Tuning a nanobody against a DUF3836 protein

The target is a DUF3836 domain-containing protein from Bacteroides sp.

Target sequence: MRIFLVIMALNLLLCSPVRAQSLIGMPKEQVTELIKKEYTDFRKDQSVMKQRFNYLKYVNGKQTKTWIAYFSDEDLCTGTKLVCDYSEYDEMLDELDSKYRRTGDREWEYLRGTDTLNVSLTREEWYFVIRERKRKSAN

Starting nanobody, numbered sequentially rather than by an antibody scheme: EVKLVESGGGLVQPGGSLRLSCAASGSLSSLHLVGWYRQTPGKQRDLVADIAGKSDTQYGDSVKGRFTISRDNTKNTVYLQMNSLKPEDTAVYYCYGLGSRSRGYWGQGTQVTVSS

This is the structural model for those sequences.
């Protein structure tokens, strides 16, 4: 009687493949589809739905997060801002520390293929902002 | 409720400068992100610049290095300094503010015309 542990290898393969979910480099239509599928608590801001814009704005169900994606003239996402109420601070900080490599005080990076993405958190009096963009040259 | 009123638009020659102002009727410090958008007839409304907090700025590709956004919370005013103006900068410029609970506010717009 022999028992094969093939199931463990399959579970590792199925759990790993979807970590590259950054919006940066995506066309606007692709960003819209991704958020609709993967970030279902976020809804497009109705104040900007009537016309095309060179940005997209989403709000979560609690209205504690506003997610803004910026686009180049070539229709590629160049970065994002997530504007958050302080009620989200501890959870967001824990999430950033778990997902990204900390590179400084409220600074992280994330490697995606040949790209490095910079993530920063800036605290303001009544809210904080998480910004994601491609790493710039050192100058 | 916040009310936004733009001023400082007008006619200017190519290569000239203008400074737009956006006065807020409530406390500007209650707005999490403020910015400027522009629109020409028949085209989409484009991001010119926004600022979150004191210094987290974003600029549209065509205005980087020529335009500077700033906010002065003590004067309840957002500014757009526009230098090296070009004919393609001709548009209606709108002030935008994002407040608590993700409320958005728009001004009525001010016309900027760059022409010889």
């Amino acid at each position: 009687m022999r028992i094969f542990l093939v199931i463990m290898a399959l579970n590792l393969l199925l759990c790993s493949p979807v970590r590259a979910q950054s919006l940066i480099g995506m066309p606007k239509e692709q960003v819209t589809e991704l958020i609709k599928k993967e970030y279902t608590d976020f809804r497009k801001d109705q104040s900007v739905m009537k016309q095309r814009f060179n940005y997209l704005k989403y709000v979560n169900g609690k209205q504690t997060k506003t997610w803004i994606a910026y686009f180049s003239d070539e229709d590629l996402c160049t970065g994002t801002k997530l504007v958050c109420d302080y009620s989200e601070y501890d959870e967001m900080l824990d999430e950033l520390d778990s997902k990204y490599r900390r590179t400084g005080d409220r600074e992280w990076e994330y490697l995606r293929g040949t790209d490095t993405l910079n993530v920063s958190l800036t605290r303001e009096e009544w809210y904080f902002v998480i910004r994601e963009r491609k790493r710039k040259s050192a100058n | 409720e916040v009310k936004l009123v733009e001023s400082g638009g007008g006619l200017v020659q190519p290569g000239g400068s203008l400074r737009l102002s956006c006065a807020a009727s409530g406390s500007l410090s209650s707005l999490h992100l403020v910015g400027w958008y522009r629109q020409t007839p028949g085209k989409q409304r484009d991001l010119v610049a926004d600022i979150a907090g004191k210094s987290d700025t974003q600029y549209g590709d065509s205005v980087k290095g020529r335009f500077t956004i700033s906010r002065d919370n003590t004067k309840n005013t957002v500014y757009l300094q526009m230098n090296s103006l070009k004919p393609e900068d001709t548009a209606v410029y709108y002030c935008y503010g994002l407040g608590s609970r993700s409320r958005g506010y728009w001004g009525q717009g001010t016309q900027v015309t760059v022409s010889s």

Every structure and binding outcome here is a computed prediction, not a measurement.

1. What does G53Y do in the binder's CDR2 loop? Result: predicted affinity falls, and the starting design remains the parent, the best design so far. Binder Gly53 hydrogen-bonds through its backbone to target Tyr127, whereas the tyrosine candidate cannot be placed reliably on the target. Glycine may allow a backbone shape that other residues adopt poorly.

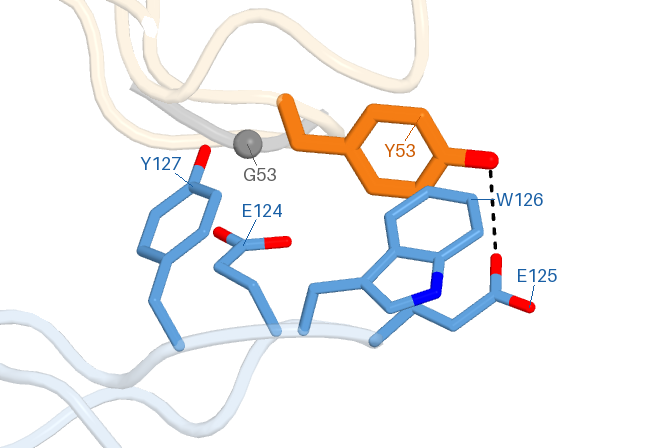
G53Y near target Glu124, Trp126 and Tyr127, with the old residue in gray, the new in orange and the target's in blue. The close-ups each come from a single predicted structure, whose polar contacts are dashed; the description keeps to bonds found in a majority of the models.

2. How does the CDR2 charge reversal D50K fare? Result: computed binding goes down sharply. In the parent, Asp50 forms a salt bridge with target Lys81 and both touches and hydrogen-bonds to target Tyr70. The candidate has no dependable pose, plausibly because lysine replaces attraction to Lys81 with repulsion.

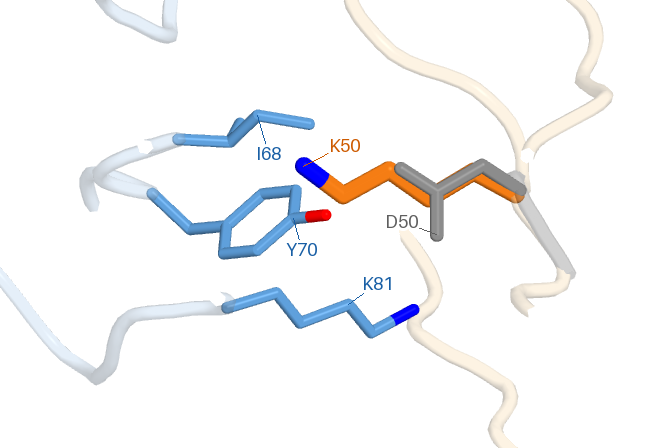
D50K laid onto the parent's pose, beside target Ile68, Tyr70 and Lys81.

3. What about S102T, which adds a methyl group in CDR3? Result: the substitution is predicted to be neutral and is not kept. Binder Ser102 rests against target Val59 and hydrogen-bonds to target Thr66. The candidate docks differently, with the Thr102 backbone bonding to target Asp85, so it says little about how threonine fits the original site.

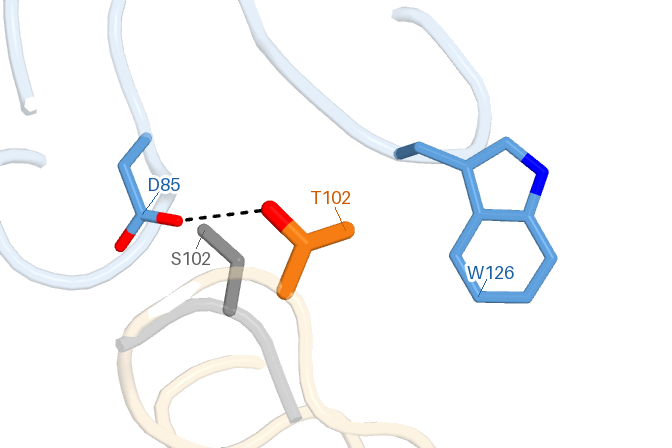
S102T near target Asp85 and Trp126, with the parent laid onto the new pose.

4. What happens with G53A, the smallest possible addition at that position? Result: the candidate is far less likely to bind, by the model. No trustworthy pose remains to show the parent's backbone bond to target Tyr127. Alanine costs more than tyrosine did, which suggests that bulk alone is not the problem.

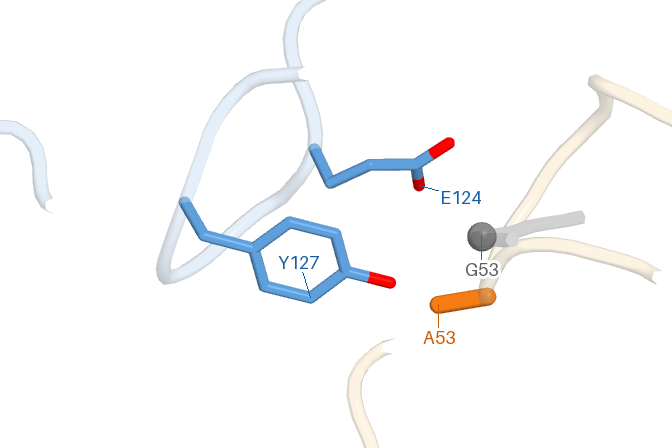
G53A beside target Glu124 and Tyr127.

5. How does an acid at the same spot, G53E, compare with the parent? Result: predicted affinity is much lower. Again the glycine's bond to target Tyr127 gives way to an uncertain pose. Repulsion from target Glu124 and Glu125 might contribute, but losing glycine's backbone freedom is the explanation that fits all three replacements.

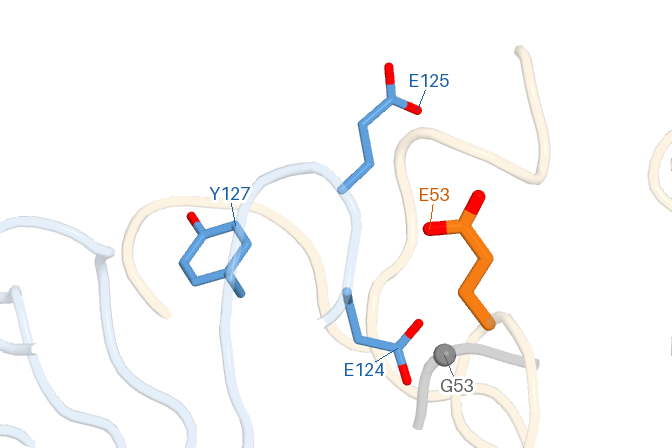
G53E with target Glu124, Glu125 and Tyr127.

6. What comes of pairing two CDR2 substitutions, G53Y+D56P? Result: the pair is predicted to be strongly deleterious. Besides the Gly53 bond to target Tyr127, the parent has salt bridges from Asp56 to target Lys81 and Arg131. Proline removes that charge and constrains the backbone, and no convincing complex emerges. It probably adds to the cost of G53Y, though it is not tested alone.

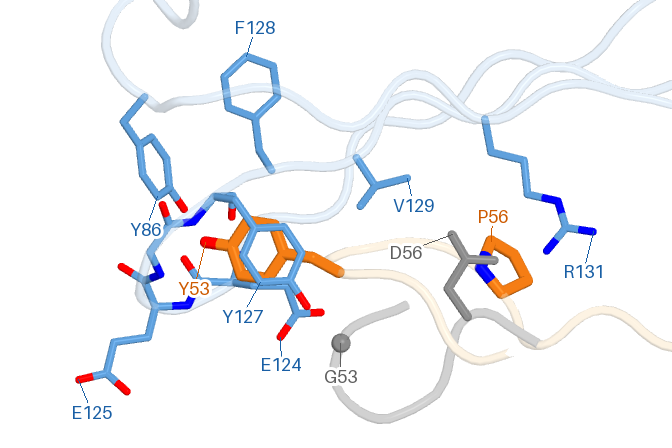
G53Y+D56P laid onto the parent's pose, near target residues including Tyr127, Val129 and Arg131.

7. What if K54A+D56Y removes two charges from CDR2? Result: computed binding goes down. In the parent, Lys54 only grazes target Glu124, while Asp56 pairs with target Lys81 and Arg131. The candidate sits differently: its Ala54 backbone bonds to target Asp90, and its Tyr56 lies against target Tyr89, Asp90 and Leu93. Losing the salt bridges may prompt the move, but the two substitutions cannot be separated.

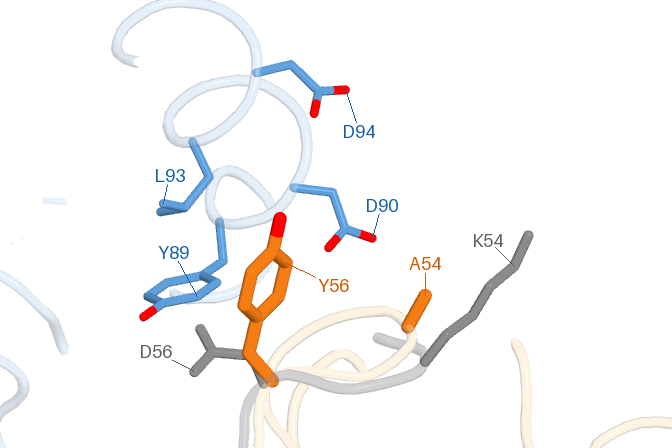
K54A+D56Y near target Tyr89, Asp90 and Leu93, with the parent laid onto the new pose.

8. What does D56F do by itself? Result: predicted affinity falls steeply. Phenylalanine cannot reproduce the salt bridges from binder Asp56 to target Lys81 and Arg131, and the model finds no reliable placement. All three candidates lacking this aspartate fare worse, suggesting that this basic patch favors an acidic partner.

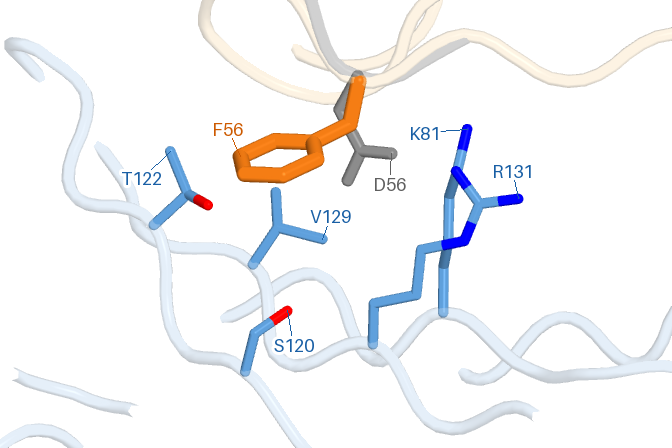
D56F laid onto the parent's pose, among target Lys81, Thr122, Val129 and Arg131.

9. And the same exchange at position 50, D50F? Result: this candidate is less likely to bind, by the model. A ring could in principle stack on target Tyr70, but it gives up the aspartate's hydrogen bond there and its salt bridge to target Lys81. The pose is uncertain, though a milder loss than with D50K fits the idea that removing the charge costs less than reversing it.

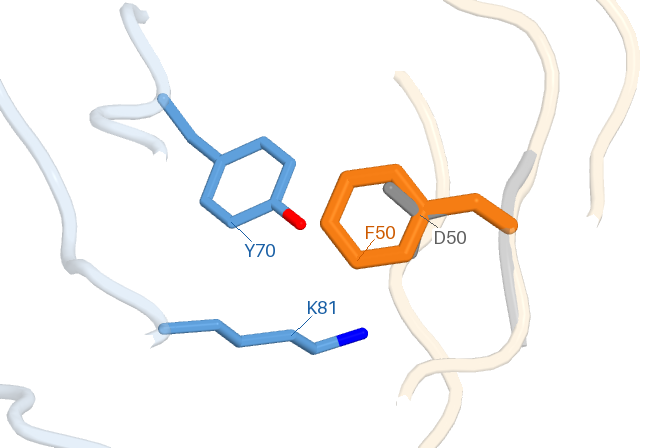
D50F laid onto the parent's pose, next to target Tyr70 and Lys81.

10. What is the effect of Y96F, which removes a hydroxyl from CDR3? Result: predicted affinity rises, and this candidate becomes the parent. Binder Tyr96 hydrogen-bonds to target Lys57, while Phe96 hardly reaches it. That bond appears dispensable, but the contacts do not explain the gain.

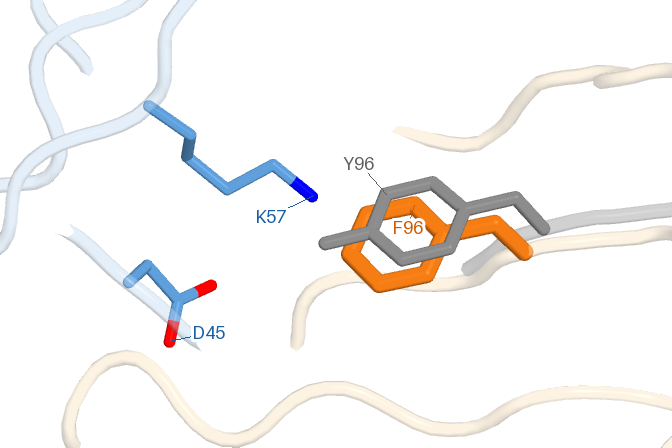
Y96F beside target Asp45 and Lys57.

11. How does L33I+G104D, spanning CDR1 and CDR3, perform? Result: computed binding goes up, and both substitutions join Y96F in the parent. Binder Leu33 leans on target Ile68, whereas Ile33 meets target Val83. Binder Gly104 has no consistent contact, but Asp104 forms a salt bridge with target Lys57 and a hydrogen bond to target Ser47. The pose also shifts: binder Arg45 gains a backbone-to-backbone bond with target Arg52, while binder Leu47 loses its backbone bond to target Asn54. The new charge pair is an appealing explanation, although neither substitution is tested alone.

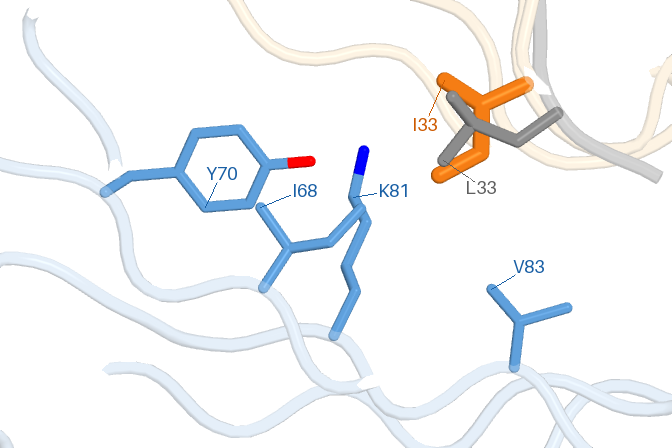
The L33I substitution with target Ile68, Tyr70, Lys81 and Val83.

12. What follows when H32I puts an aliphatic side chain into CDR1? Result: predicted affinity is lower, so histidine stays. Both binder residues nestle against target Val83 and Tyr127, but Ile32 lacks the backbone hydrogen bond to Tyr127. The bonds from binder Ser102 to target Lys57 and from binder Asp104 to target Ser47 also disappear. Histidine may help seat the nanobody in a way that hydrophobic contact alone does not.

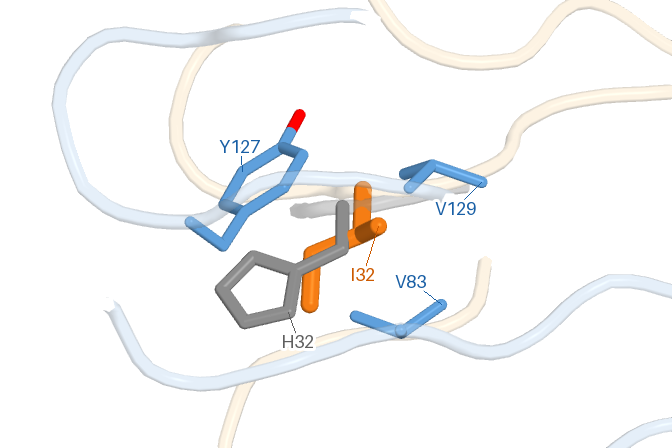
H32I near target Val83, Tyr127 and Val129.

13. How does S102R change things? Result: it is predicted to be highly deleterious. In the current parent, Ser102 hydrogen-bonds to target Asp45 and Lys57 and fits against target Val59 and Thr66. Arg102 retains only the Val59 contact and a backbone bond to Lys57, and binder Asp104 loses its bond to target Ser47. A long, positive side chain probably suits this spot beside a lysine poorly.

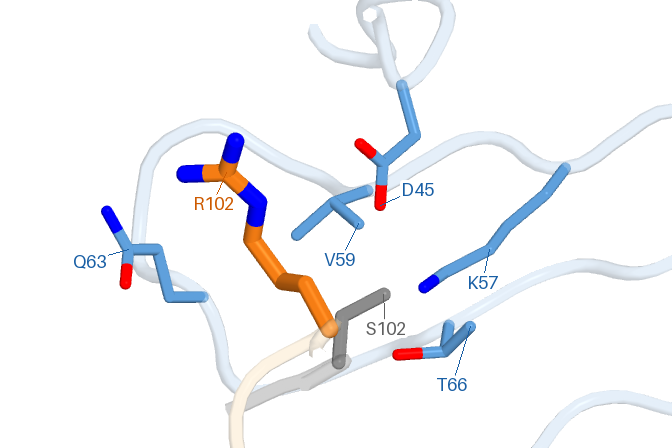
S102R among target Asp45, Lys57, Val59, Gln63 and Thr66.

14. What do two extra methyl groups in CDR2, from A52V, bring? Result: predicted affinity is higher, making this the new parent. Like the alanine, binder Val52 contacts target Lys81 and Val129, perhaps filling the space more snugly. Elsewhere, hydrogen bonds appear from binder Arg45 to target Gln51 and from binder Asp56 to target Thr122, while binder Lys54 loses a backbone bond to target Glu124.

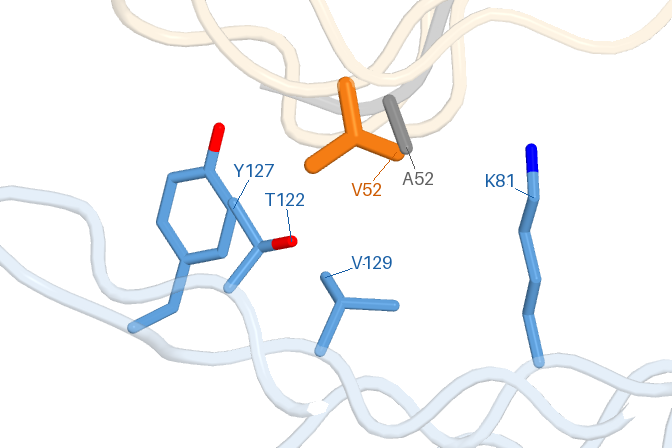
A52V with target Lys81, Thr122, Tyr127 and Val129.

15. Where does L31F in CDR1 leave the design? Result: computed binding is essentially unchanged, and the parent is retained. Leucine and phenylalanine alike only brush target Tyr127, suggesting a peripheral position. Hydrogen bonds from binder Arg45 to target Gln51 and from binder Ser102 to target Lys57 drop out without an evident cost.

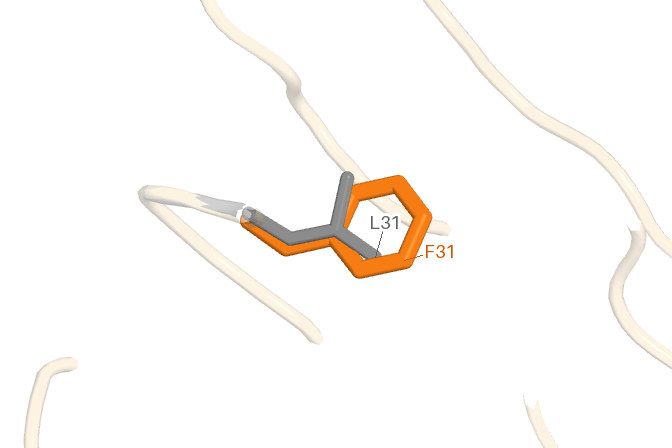
L31F, with no target residue close enough to be drawn.

The best design overall is candidate 14, which carries L33I+A52V+Y96F+G104D and has a much higher predicted affinity than the start, with a confidently modelled interface.

Final sequence: EVKLVESGGGLVQPGGSLRLSCAASGSLSSLHIVGWYRQTPGKQRDLVADIVGKSDTQYGDSVKGRFTISRDNTKNTVYLQMNSLKPEDTAVYYCFGLGSRSRDYWGQGTQVTVSS

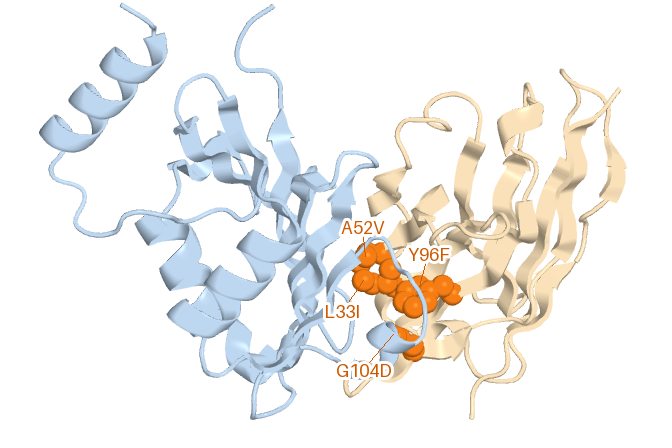
The final complex, with the target in pale blue, the binder in pale orange and the side chains that differ from the start as orange spheres.

What does this target want from a binder? The predictions favor acids facing its basic residues: binder Asp50, Asp56 and Asp104 pair with target Lys81, Arg131 and Lys57, respectively. They also favor compact hydrophobic side chains nearby, with binder Val52 against target Val129 and, less certainly, binder Ile33 against target Val83. At binder position 96, phenylalanine is preferred to tyrosine.

The favored binder keeps His32 against target Tyr127, glycine at 53 and a small hydroxyl-bearing residue at 102. Its framework also carries part of the modelled interface, with Tyr37, Gln44, Arg45 and Trp106 along the target's Gln51 to Tyr55 stretch, though no candidate varies them. The predictions argue against giving binder position 53 a side chain, replacing the acids at 50 or 56 with aromatic rings, swapping His32 for isoleucine, or placing a positive charge beside a target lysine at binder position 50 or 102.